# Side-chain changes in a nanobody designed against a Planctomycetia BON domain-containing protein

Target, a BON domain-containing protein from Planctomycetia: MNHDSNQFDTTHSLDESSNSSNCCLATIARQRLHSSGYALLKLVQCEQKNGVIVIRGTVSSYFLKQIAQEQLRSIQGMTHIVNELVVQKEL

Starting nanobody (VHH): QVQLQESGGGLVQAGGSLRLSCAVSGIIISNYDMYWYRQAPGKQRELVAIIVRDGDTDYADSAKGRFTISRDNTKNTVYLQMDNLKPEDTAVYYCNAMVGYGRYWGQGTQVTVSS

Structure prediction before any mutation:
């Protein structure tokens, strides 16, 4: 459970946290990866912290790893991307 | 500071070949992923080829089988060998390095392929 618990004082689930702008960055990133036309990018996990978007998952080529990063360029409010995608060419 | 300088572009007939060079200073290229991009007039920049620091390579579909990225670590230089050139390969070609979270670009070299 991610911080599914926060927003909140004890419960909170949703940490969500909720600063809205943080939620918006990860949501926008995931939507761009889903719209990219590459099936493996639909499986990529997007997280955000303080204007940084972190992407994780496995892709089949270094080209696709870079394409994921290009899909996320110029998102308003983002400072940079941490690209933690792993390349497995036998995928 | 990191500097990249491309050369080797020019005018060539379709079916011909060119070899682009990217001389790099300020970093040791074998420690970084290196990239070739291109931008045709009126179009967005697109990724063409990658060589990662351990030497593996990947290509855009439009370049596979015709283009080869390589490097010479003793000259700190990245190359793009382009064979069987087509008019649609006409673009400014840029060398690029990702250093930390920053991207560093060369000035570009024009490649023009006449039909």

The site centred on a target helix bearing Y62, F63, Q66 and E70, with S61, H80 and K89 in nearby loops. The binder met it with framework residues and all three CDRs. Residues are numbered sequentially along each chain, not by an antibody scheme. All structures and binding effects reported here were computed, and none was measured.

Each mutant was made from, and compared with, the best design so far, initially the starting nanobody.

## 1. Y to L at position 101

Binder Y101, in CDR3, rested against target H80. As a variant of the starting design, the L mutant was predicted to be a weaker binder and was dropped. It could not be placed reliably on the target. Leucine may be a poor substitute for a flat ring beside histidine.

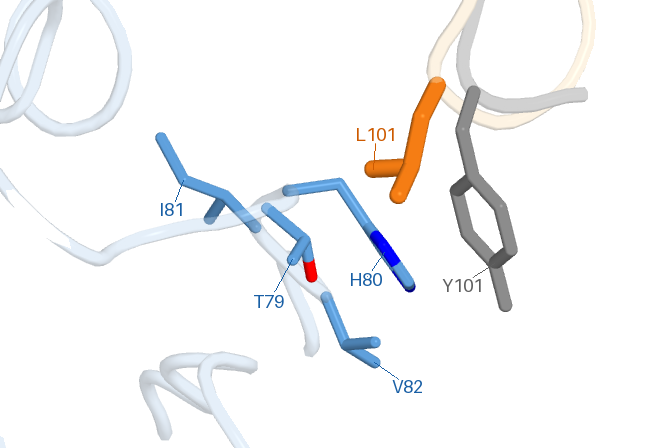
Y to L at position 101, overlaid on the earlier pose near target T79, H80, I81 and V82, with the old side chain gray, the new one orange and target residues blue. These views use one predicted model apiece and draw its polar contacts as dashes; the text goes by what most predictions agree on, which may be fewer bonds.

## 2. D to F at position 56 and M to I at position 98

Binder D56, in CDR2, lay against target Y62 and formed a salt bridge with K89, while M98, in CDR3, grazed target Q66 and Q69. The predicted effect of the pair was much weaker binding, and neither change was kept. No dependable complex emerged. Losing the charge pair is a plausible cause, although the change at 98 may also have contributed.

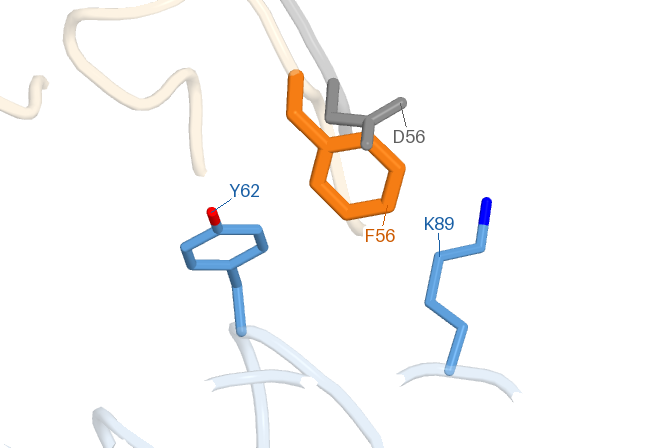
D to F at position 56, with target Y62 and K89.

## 3. V to A at position 52 and D to R at position 56

Both CDR2 residues touched target Y62, and D56 also paired with target K89. This mutant was notable for greatly impairing predicted binding, and it was discarded. Its placement was uncertain. Alanine offers the tyrosine less surface, and arginine puts a positive charge near the lysine, so either could have been responsible.

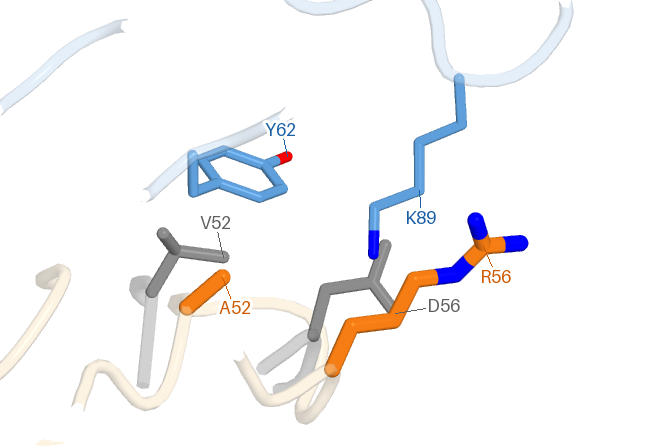
V to A at position 52 and D to R at position 56, with target Y62 and K89.

## 4. Y to T at position 101

This change again replaced the binder ring lying against target H80. Introducing T was expected to lower binding, so Y101 stayed. No well-defined binding mode was found. Threonine retains a hydroxyl but probably lacks the reach and breadth of tyrosine.

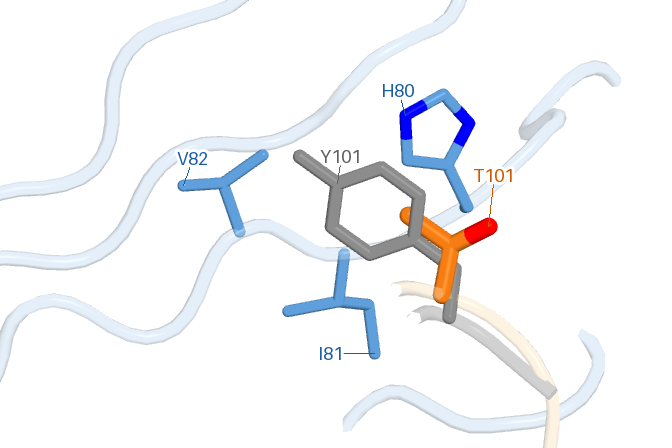
Y to T at position 101, with target H80, I81 and V82.

## 5. Y to D at position 59

Binder Y59, in CDR2, only brushed target F63. The D mutant was predicted to be about as effective a binder as the starting design and was not adopted. Aspartate made the same marginal contact, suggesting that this side chain contributed little to the interface.

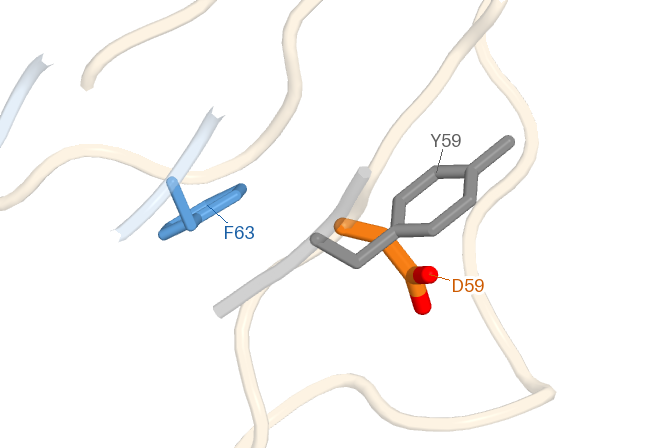
Y to D at position 59, with target F63.

## 6. N to Q at position 96

Binder N96, in CDR3, had no consistent contact with the target. The predicted effect of Q was stronger binding, and this mutant became the best design so far. Q96 just reached target Q66, and binder R103 now lay against target R73 despite their like charges. The extra methylene may have brought the amide within range of the helix, though so light a contact explains the gain only partly.

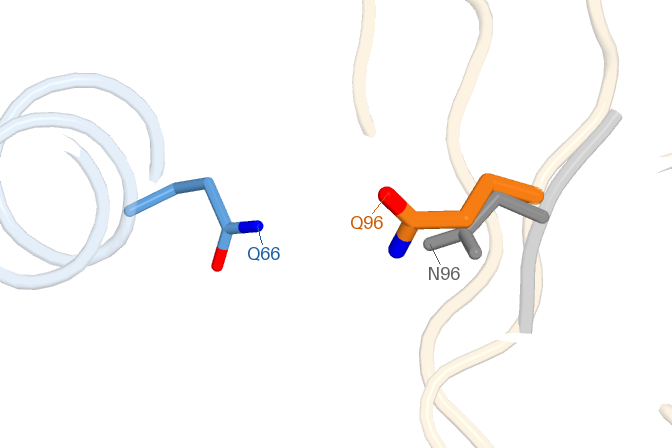
N to Q at position 96, with target Q66.

## 7. Y to P at position 35

Binder Y35, in CDR1, leaned on target Q66 and hydrogen-bonded to it. Proline stood out for severely impairing modelled binding and was rejected. The complex was no longer predicted with confidence. Proline cannot supply that side-chain hydrogen bond and may also distort the binder's backbone.

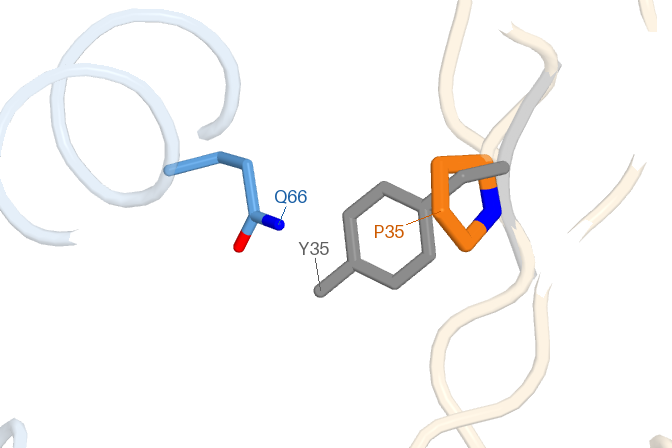
Y to P at position 35, overlaid on the earlier pose with target Q66.

## 8. D to Y at position 56

In the design carrying Q96, binder D56 rested on target Y62. Introducing Y was expected to lower binding sharply, and D56 was retained. The mutant had no reliable placement. All replacements tried here were larger and lacked the negative charge, suggesting that a small acid suits the region near target K89.

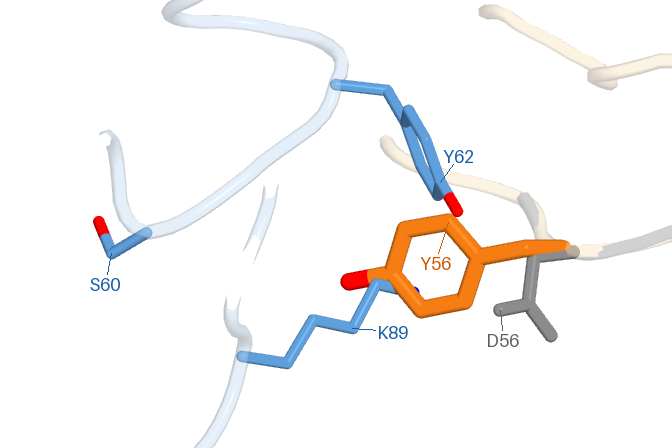
D to Y at position 56, overlaid on the earlier pose with target S60, Y62 and K89.

## 9. I to L at position 50

Binder I50, in CDR2, sat against the rings of target Y62 and F63. The L mutant was predicted to be a stronger binder and became the best design so far, now carrying L50 and Q96. Leucine touched the same rings, and binder framework residue L47 gained contact with target I67. Moving the branch point outward probably let this hydrophobic patch fit more closely.

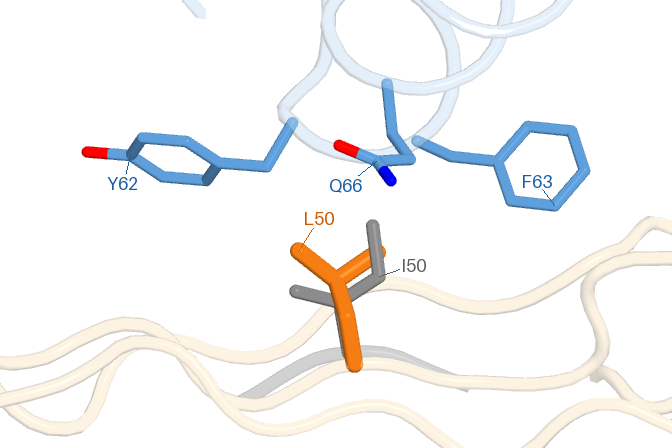
I to L at position 50, with target Y62, F63 and Q66.

## 10. D to Y at position 56 and R to Y at position 103

Binder D56 touched target Y62 and was paired with K89. Binder R103, in CDR3, formed a salt bridge with target E70 while lying against the like-charged R73. The computed effect of both changes together was weaker binding, and they were dropped.

Y56 still touched target Y62, and Y103 hydrogen-bonded to Q69 and lay against Q69 and R73. However, both original salt bridges disappeared. Binder T57 and D58 also lost their bonds to target K89, and D58 its packing against Y62. The new contacts apparently did not offset these losses.

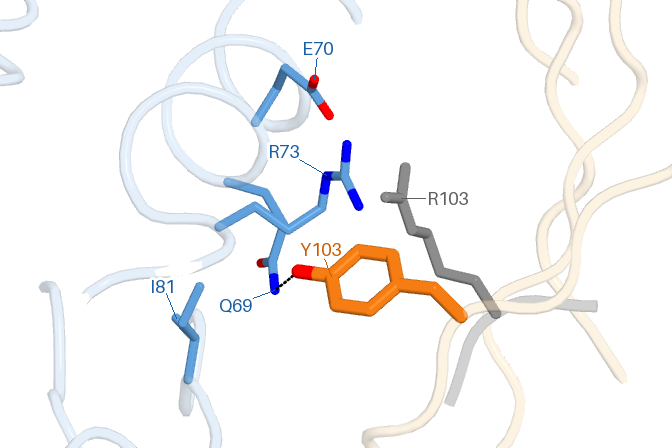
R to Y at position 103, with target Q69, E70, R73 and I81.

## 11. Y to I at position 101

Binder Y101 now spanned target H80 and the strand residue V82. Isoleucine was notable for greatly impairing predicted binding and was not kept. It reached H80 but not V82, and binder L47 lost target I67. As with L and T, a smaller, non-aromatic side chain seemed unable to cover this surface.

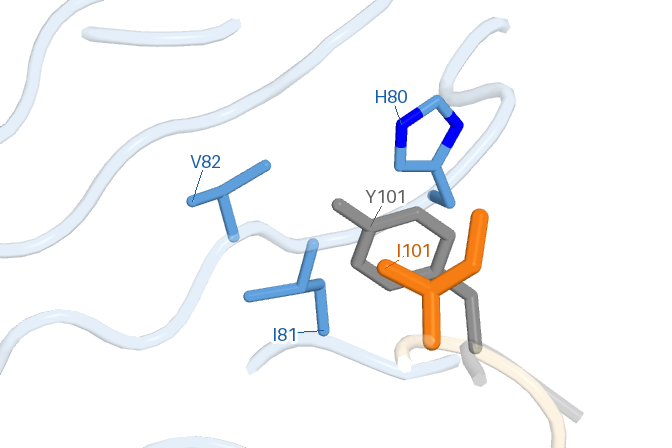
Y to I at position 101, with target H80, I81 and V82.

## 12. L to M at position 50

Binder L50 lay against target Y62 and F63. Introducing M was expected to lower binding greatly, so leucine remained. No trustworthy complex was obtained. Since I, L and M are all hydrophobic, shape probably mattered, with flexible, unbranched methionine fitting least well.

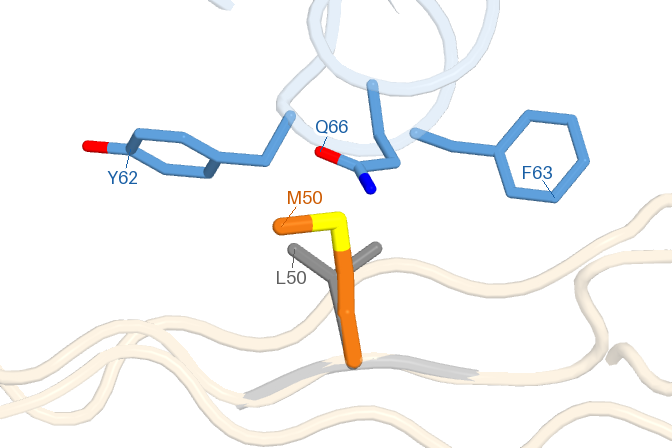
L to M at position 50, overlaid on the earlier pose with target Y62, F63 and Q66.

## 13. Y to R at position 59

Binder Y59 still lay at the fringe of target F63. The R mutant was predicted to bind about as well as the best design so far and did not replace it. The faint contact persisted. Tolerance of either charge suggested that this position was peripheral.

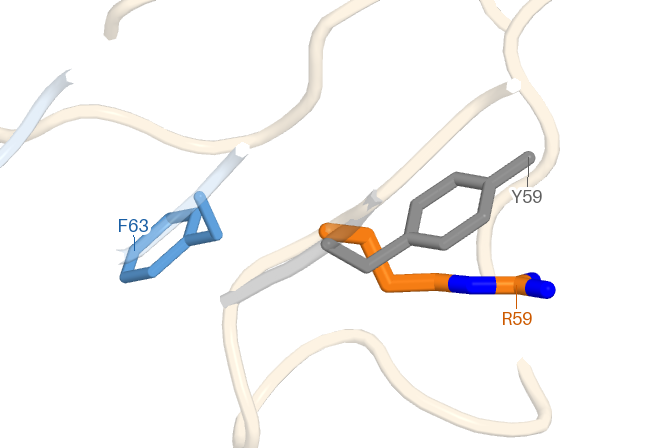
Y to R at position 59, with target F63 and the old binder overlaid on the new pose.

## 14. Y to H at position 35 and Y to S at position 101

Binder Y35 packed against and hydrogen-bonded to target Q66, while Y101 covered target H80 and V82. The predicted effect of replacing both was much weaker binding, and the mutant was discarded. Its position on the target was unresolved. Both new side chains are shorter and may have fallen short of their partners, but their effects could not be separated.

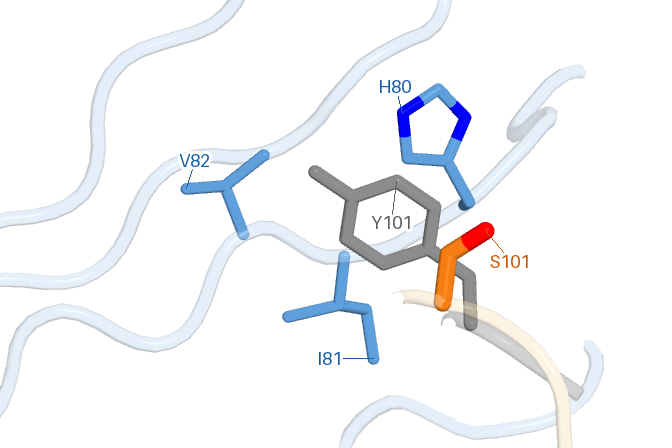
Y to S at position 101, with target H80, I81 and V82.

## 15. D to E at position 58 and R to Q at position 103

Binder D58, in CDR2, touched target S61, Y62 and F63, hydrogen-bonded to the Y62 backbone and paired with K89. Binder R103 still paired with target E70 and lay against R73. This mutant was notable for improving predicted binding, and it became the best design so far.

The binder shifted on the target. E58 kept the salt bridge and bonded to the backbones of both Y62 and F63, while Q103 only skimmed target Q69. Binder framework residue R45 took over the salt bridge with target E70, though it too lay near R73. Binder Y37 lost its hydrogen bond to E70, D56 its contact with Y62, and T57 its backbone bond to K89. The longer acid may have reached the start of the helix better, but neither change was tested alone.

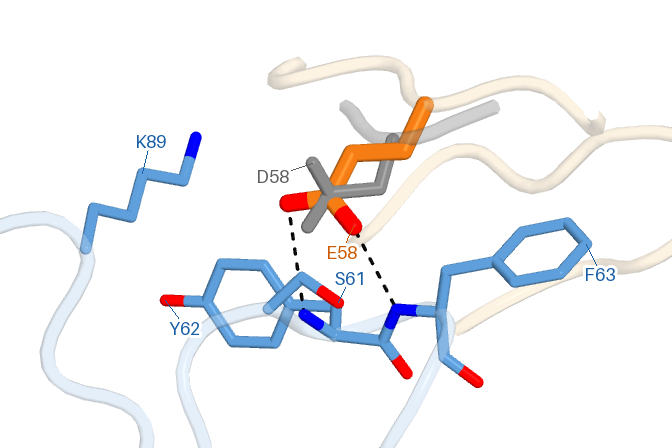
D to E at position 58, with target S61, Y62, F63 and K89.

## 16. E to S at position 58

Binder E58 touched target S61 and Y62, bonded to the Y62 and F63 backbones and paired with K89. Introducing S was expected to lower binding sharply, and E58 was kept.

The binder moved again. Serine touched Y62 and F63 and retained the F63 backbone bond, but lost the Y62 bond and the salt bridge. Binder Q96 lost its hydrogen bond to target Q66, and M98 its contact with Q69. New hydrogen bonds from binder Y37 to target E70 and from Q103 to R73 apparently could not make up for the missing carboxylate.

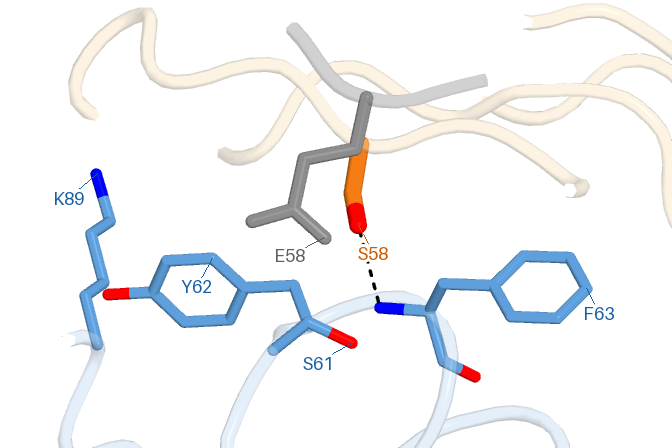
E to S at position 58, with target S61, Y62, F63 and K89.

## Final design and the preferences of the site

The best design overall was mutant 15, carrying L50, E58, Q96 and Q103. It was predicted to bind far better than the starting nanobody, with a confidently modelled interface.

Final sequence: QVQLQESGGGLVQAGGSLRLSCAVSGIIISNYDMYWYRQAPGKQRELVALIVRDGDTEYADSAKGRFTISRDNTKNTVYLQMDNLKPEDTAVYYCQAMVGYGQYWGQGTQVTVSS

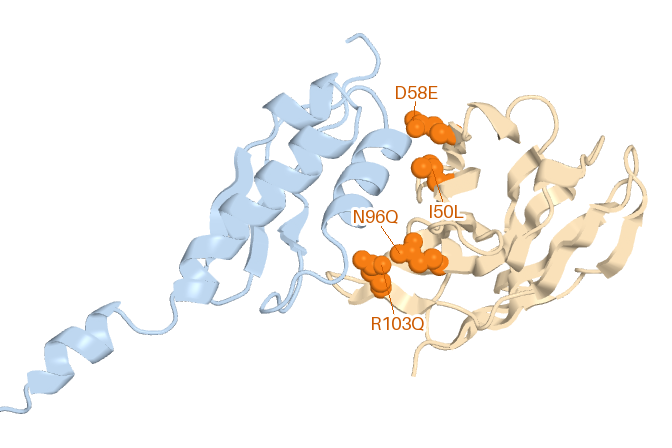
The final complex, with the target pale blue, the binder pale orange and side chains that differ from the start as orange spheres.

The predictions favored acids at binder positions 56 and 58, facing target K89, with E58 also bonding to the helix backbone. They favored leucine at 50 against target Y62 and F63, within a hydrophobic patch that included binder L47, V52 and A60. Target Q66 was best served by hydrogen bonds from binder Y35, Y37 and Q96, and target H80 and V82 by tyrosine at 101. Binder R45 paired with target E70, although it was never varied. Q103 was favored only in combination with E58, and position 59 tolerated either charge.

The predictions argued against large, non-acidic residues at 56, serine at 58, methionine at 50, proline at 35 and smaller, non-aromatic residues at 101.